Designing a minibinder against AF_1993

The target is AF_1993, an uncharacterized protein from Archaeoglobus fulgidus, possibly represented here by a single domain. Its site combines an exposed strand with a tyrosine-rich helix near the start of the chain.

Target sequence: NYYYEANYDKELVAYDEGVFNDRVHFTSELLGPGTYRIIAGGTGIVEDIEIIDRSGNVVAKHEDTTNLLYGSSNSFVVRVNYAPPNPGEEYEATIEIYRYVEK

Starting binder, 93 residues: SKVRITIKIEADSPEEAKKLLEEIFKFALELARKLGITVRYRIKIEDGTIEIEIFVEAEDPEVAREFAKKIEQLAREIADQMGVKVEITIEVE

This is the structural model for those sequences.
């Protein structure tokens, strides 16, 4: 964390937010090669953050964090899956994706 | 063929971590481009340690293994020069 905060600028490349009462997902545009920070938030449950390759295959699934530092030498898509904290309960979901660029 | 390289770095300062990461990534990305393979990575930072998981996929298993060996060799050489502790694991999937 401190390495990328101290040595690289961040560029916001995706942001979204909404209020929901059912399962939803956010799917990014195709992201180019590079290092990204993916922050999933809100008042709902973040079930996982998935990495999808250009062919549509899920190549990674991260269930252990809502603040993922990830990168690739090729293009990929990020998909974040959200669920209500209780069935039918209204919740807020947010997503921020930053691309790291060298200072 | 799929290979996972895990490098756990025990760094005392941001400058040490930066130097090791930059050398490893620069070499890895350059080699991957020359070999035409895709690399993906995840960086975890917990309690003063940095863990890098590098995921390599190549059609030829020997290419993937050779890539992993070269990354390990470089990481160990730089870590030794810097006096930084590393733990490296290579898993073939």
């Amino acid at each position: 964390n401190y390495y990328y905060e101290a040595n690289y600028d961040k560029e916001l490349v995706a942001y979204d937010e909404g209020v929901f009462n059912d399962r939803v997902h956010f799917t990014s545009e195709l992201l180019g090669p590079g290092t990204y920070r993916i922050i999933a938030g809100g008042t709902g449950i973040v079930e996982d953050i998935e990495i999808i390759d250009r062919s549509g295959n899920v190549v990674a699934k991260h269930e252990d964090t809502t603040n993922l530092l990830y990168g690739s030498s090729n293009s990929f898509v990020v998909r974040v899956n959200y669920a209500p904290p209780n069935p039918g309960e209204e919740y807020e979901a947010t997503i921020e994706i930053y691309r790291y660029v060298e200072k | 063929s799929k290979v996972r390289i895990t490098i756990k770095i025990e760094a005392d300062s941001p400058e040490e971590a930066k130097k090791l990461l930059e050398e490893i990534f620069k070499f890895a990305l350059e080699l991957a481009r020359k070999l035409g393979i895709t690399v993906r990575y995840r960086i975890k930072i917990e309690d003063g340690t940095i863990e890098i998981e590098i995921f390599v996929e190549a059609e030829d298993p020997e290419v993937a293994r050779e890539f992993a060996k070269k990354i390990e060799q470089l990481a160990r050489e730089i870590a030794d020069q810097m006096g930084v502790k590393v733990e490296i694991t290579i898993e073939v999937e």

The binder's second strand initially pairs with the target, forming backbone hydrogen bonds from V39, Y41 and I43 to target S73, G71 and L69. Its first helix lies against target Y3 and N7.

All structures and binding effects here are computed predictions, not experimental measurements. Each candidate is made from the baseline, the best design so far, and compared with it. Changes are always to the binder.

Problem 1. True or false: with F25L and T38R, the binder no longer binds as well as the baseline.

Solution. False; it is predicted to bind slightly better, and both changes are kept. On the second strand, T38 only grazes target S72, S73 and N74, whereas the longer arginine rests against N74. Helix position 25 skims target Y4 before and after. Either change could supply the gain.

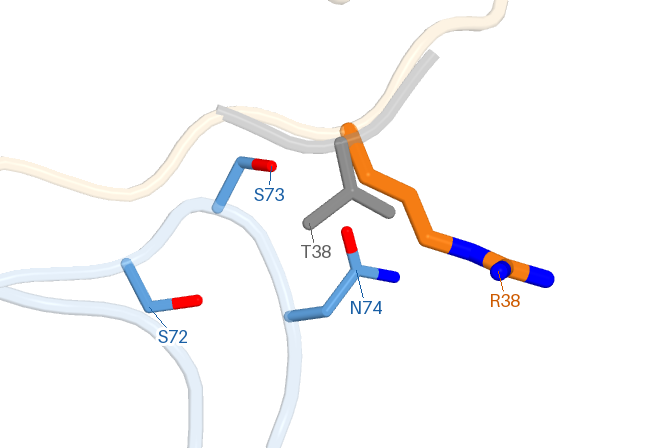
T38R beside target S72, S73 and N74, with the old side chain gray, the new one orange and target residues blue. Throughout, dashed lines are the polar contacts of just the one model drawn; the text follows the consensus of the predictions, so the two can differ.

Problem 2. Do L29K and I45Y compromise recognition of the target?

Solution. Yes, predicted recognition suffers greatly, and the baseline stays. Beforehand, helix residue L29 brushes target S73 and strand residue I45 meets target N1. The candidate cannot be placed reliably, so its contacts are unknown. Added charge or ring bulk may disturb these aliphatic positions.

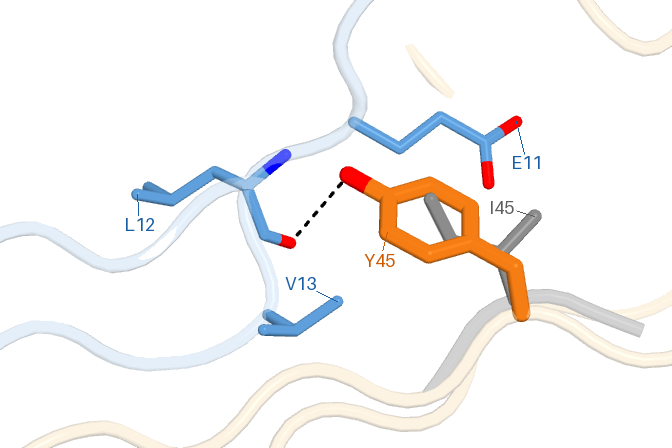
I45Y with target E11, L12 and V13, the old binder overlaid on the new pose.

Problem 3. Say whether L21F with R38T raises binding.

Solution. It does in the model, and this becomes the baseline. Helix residue L21 has no consistent partner, but phenylalanine reaches target Y4. The restored T38 hydrogen-bonds to target N74, replacing arginine's packing. Both ring contact and polar pairing are plausible contributors.

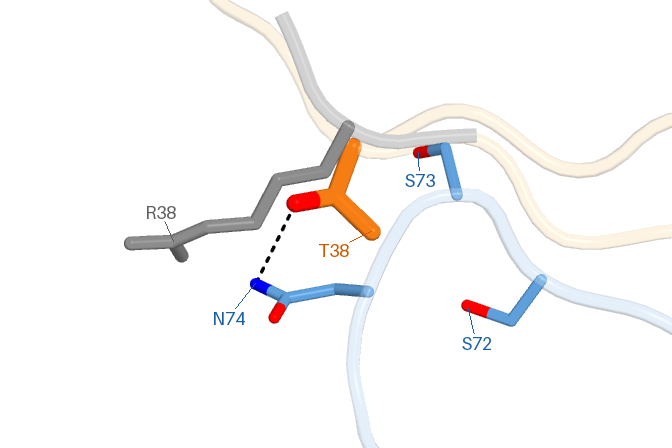
R38T beside target S72, S73 and N74.

Problem 4. Choose one label for F21L, D47N and T49K together: beneficial, detrimental, or neutral.

Solution. Neutral, by prediction, so the baseline stands. Position 21 trades target Y4 for Y3, while loop position 47 and third-strand position 49 make no lasting target contact in either form. Unless the changes offset one another, the ring at 21 seems dispensable.

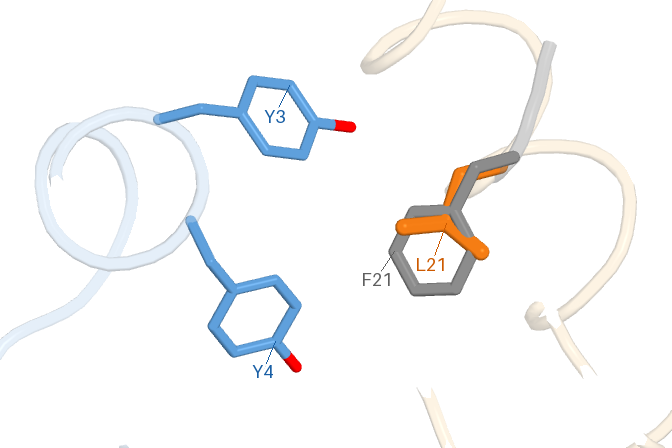
F21L beside target Y3 and Y4.

Problem 5. Do F21L and T38Y make this binder stickier to the target?

Solution. No, it is modelled as less sticky, and neither is kept. Position 21 still touches target Y4, but Y38 leans on target N74 without threonine's hydrogen bond. Since F21L is tolerated in the previous candidate, suspicion falls on the bulky tyrosine, though it is not tested alone.

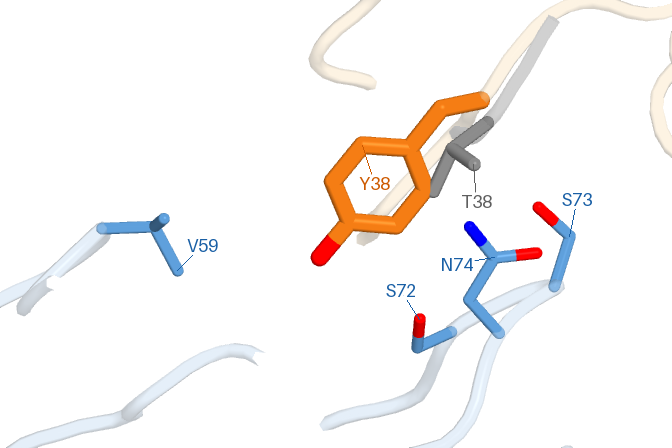
T38Y among target V59, S72, S73 and N74.

Problem 6. True or false: with F21L and I43L, the binder no longer binds as well as the baseline.

Solution. False; computed binding improves slightly, and both carry forward. Position 21 lets go of target Y4, while strand residue L43 picks it up and retains the packing and backbone bond with target L69. Leucine's different branching may let the strand make up for the lost helix contact.

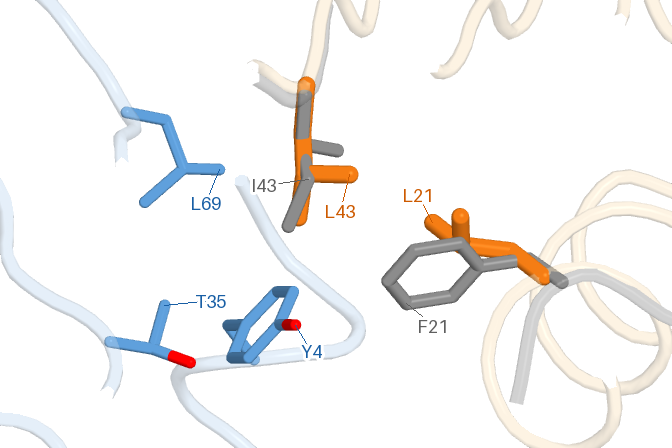
I43L and F21L with target Y4, T35 and L69.

Problem 7. Do R40M and L43I compromise recognition of the target?

Solution. Yes, predicted recognition slips slightly, so both are dropped. Strand position 40 still lies against target V59 and Y70, and position 43 keeps its contacts with target Y4 and L69. These contacts do not explain the dip, although methionine does lack arginine's positive charge.

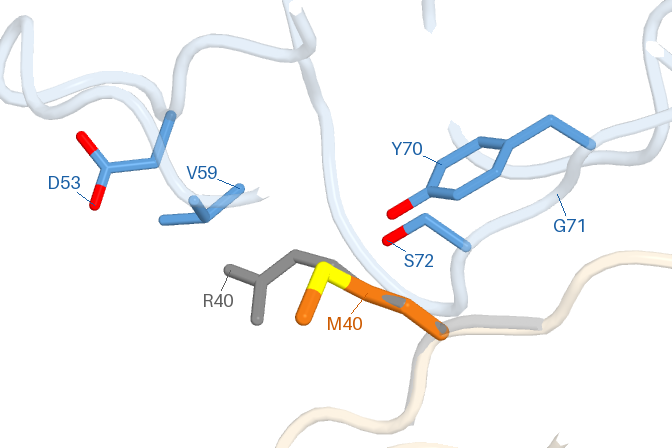
R40M near target D53, V59 and Y70.

Problem 8. Say whether R40E with L43M raises binding.

Solution. It doesn't; it sharply lowers predicted binding, and the baseline holds. No dependable arrangement emerges to show what becomes of R40's contacts with target V59 and Y70, or L43's with Y4 and L69. Glutamate might be repelled by nearby target D53, but the flexible methionine could also contribute.

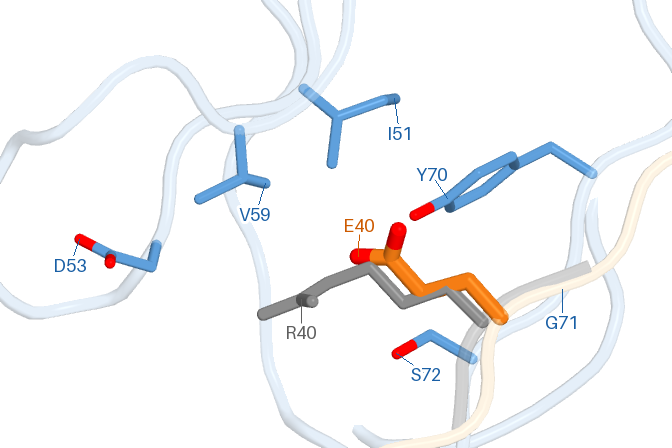
R40E near target I51, D53, V59 and Y70.

Problem 9. Choose one label for L43I with E57Q: beneficial, detrimental, or neutral.

Solution. Beneficial, by a slight predicted margin, and both are adopted. I43 keeps its hold on target L69 but loses Y4, while binder K18 gains contact with target Y8. Third-strand position 57 has no stable target partner either way, so any benefit from removing its charge is probably indirect.

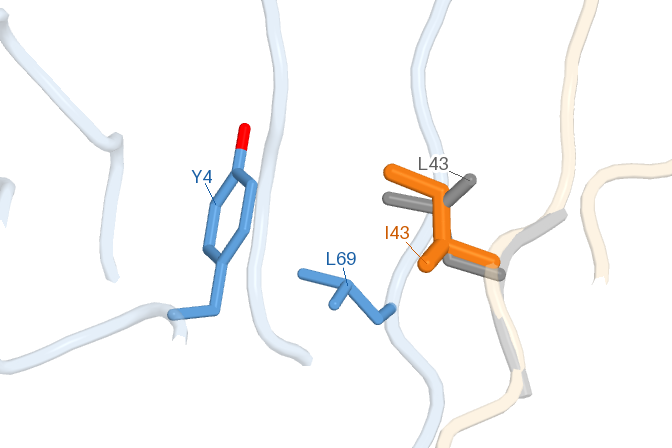
L43I beside target Y4 and L69.

Problem 10. Do E53R and Q57E make this binder stickier to the target?

Solution. No, it is expected to be less sticky, and the baseline remains. Both positions lie on the third strand, and neither engages the target consistently before or after. The changes rearrange the binder's charges, but direct contacts offer no explanation for the loss.

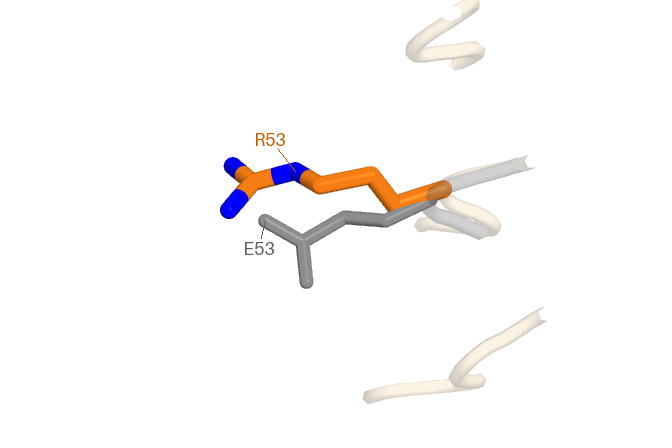
E53R, with no target residue close enough to be drawn.

Problem 11. True or false: with K18F, the binder no longer binds as well as the baseline.

Solution. False; it is now predicted to bind better, and F18 is kept. Lysine at this first-helix position touches target N7 and Y8. Phenylalanine retains both and adds Y3 and Y4. This change is made alone and earns the credit, probably because a flat, nonpolar ring nestles among tyrosines better than a charged chain.

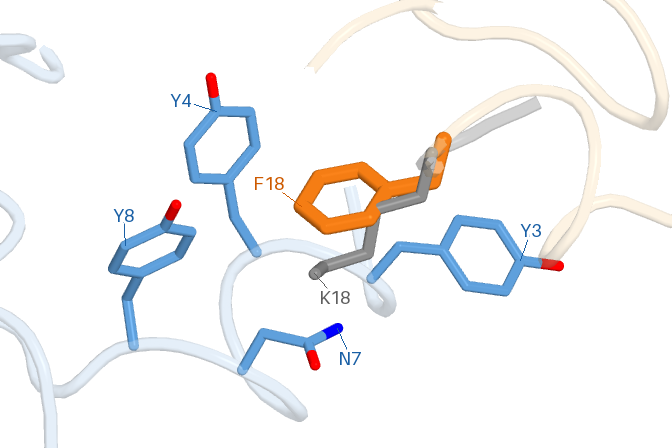
K18F among target Y3, Y4, N7 and Y8.

Problem 12. Do F18K, E22R and Q57E compromise recognition of the target?

Solution. Yes, severely in the model, and none is retained. Of the ring's partners, K18 keeps only target Y3. Helix position 22 loses its hydrogen bond to target Y8 and merely grazes Y3, which binder P14 no longer contacts. Position 57 remains unengaged. Arginine cannot accept a tyrosine's hydrogen bond as glutamate can, which may compound the loss of the ring.

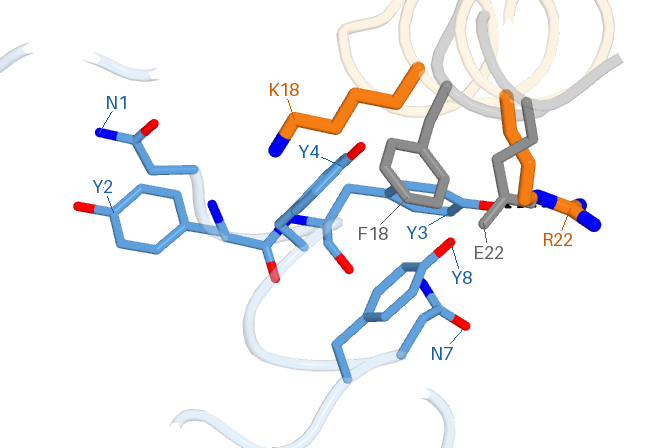
F18K and E22R near target Y3, Y4, N7 and Y8.

Problem 13. Say whether P14Y raises binding.

Solution. It doesn't; predicted binding is essentially flat, so P14 stays. Proline, early in the first helix, rests on target Y3. Tyrosine preserves that contact and adds hydrogen bonds to the backbone of target Y3 and Y4. These may do little more than replace bonds to water.

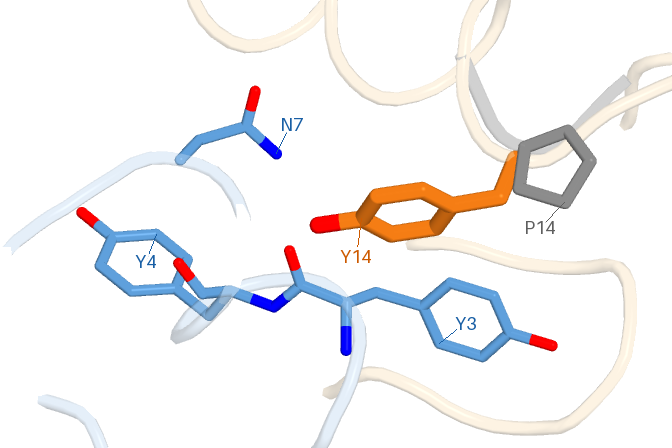
P14Y beside target Y3, Y4 and N7.

Problem 14. Choose one label for F18K, F55Y and Q57E together: beneficial, detrimental, or neutral.

Solution. Detrimental to computed binding, and the candidate is set aside. K18 retains only target Y8, and third-strand positions 55 and 57 still lack regular target partners. Binder P14 shifts from target Y3 to Y4, while binder E22 settles against Y8 and near the like-charged target E102. Losing the ring at 18 is a likely contributor.

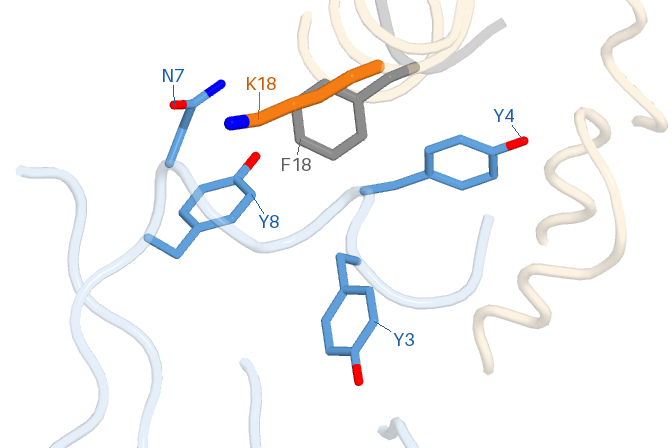
F18K among target Y3, Y4, N7 and Y8.

Problem 15. Do F18K, E22Q and Q57E make this binder stickier to the target?

Solution. No, the prediction is less sticky, leaving the baseline in place. K18 touches target Y3 and N7 and hydrogen-bonds to N7, but gives up Y4 and Y8. Q22 only brushes target N7 and Y8, without glutamate's hydrogen bond, and position 57 stays out of steady contact. Lysine's new bond apparently cannot offset the losses.

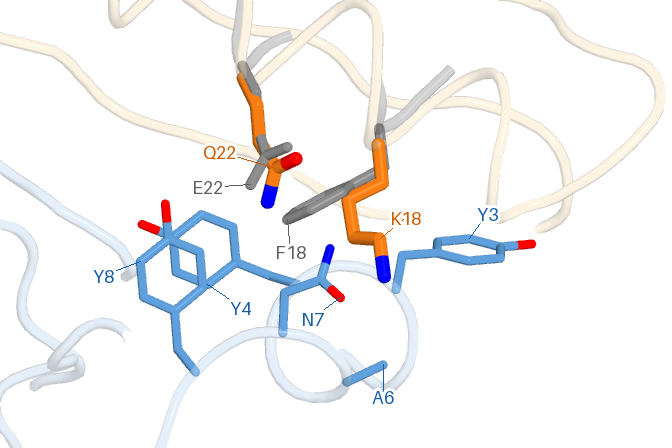
F18K and E22Q near target Y3, Y4, N7 and Y8.

Problem 16. True or false: with T38I and I50F, the binder no longer binds as well as the baseline.

Solution. False; modelled binding is slightly better, and both are kept. I38 stays against target N74 but loses the hydrogen bond. On the third strand, F50 reaches target Y3, where isoleucine has no lasting contact. Elsewhere, binder E22 gains packing with target Y8 as F18 loses it, and binder Y41 gains a hydrogen bond to the backbone of target G34. The added ring may help, but the two changes cannot be separated.

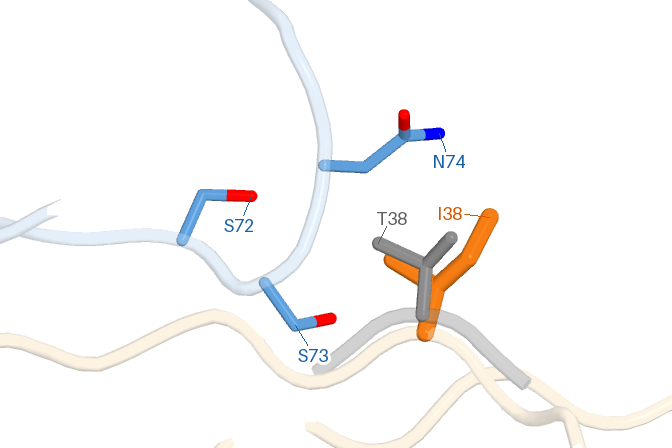
T38I beside target S72, S73 and N74.

This last candidate is the best overall. It carries K18F, F25L, T38I, I50F and E57Q, has a confidently modelled interface, and is predicted to bind far better than the starting binder.

Final sequence: SKVRITIKIEADSPEEAFKLLEEILKFALELARKLGIIVRYRIKIEDGTFEIEIFVQAEDPEVAREFAKKIEQLAREIADQMGVKVEITIEVE

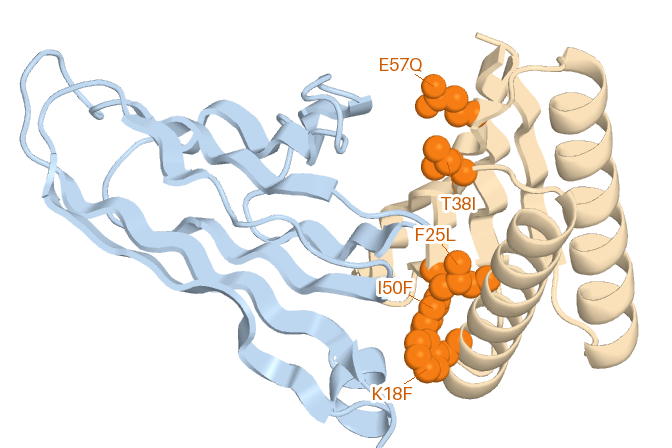
The whole final complex, with the target pale blue, the binder pale orange and side chains that differ from the start as orange spheres.

The predictions favor a binder that pairs its strand with target S73, G71 and L69 through the backbones of positions 39, 41 and 43. Along that strand, Y41 hydrogen-bonds to target G34 and T35, and R42 forms a salt bridge with target D64, though neither is varied. Arginine is favored at 40, over target V59 and Y70. Isoleucine or leucine serves at 43, and a compact threonine or isoleucine suits 38, beside target N74.

Against the target's tyrosine-rich helix, the clearest predicted preference is phenylalanine at binder position 18. P14, I45 and F50 add nonpolar packing there, and glutamate at 22 hydrogen-bonds to target Y8. The predictions argue against returning to lysine at 18. With less certainty, because these changes come in combinations, they also discourage glutamate at 40 or 57, arginine at 22 or 53, tyrosine at 38, and lysine at 29 together with tyrosine at 45.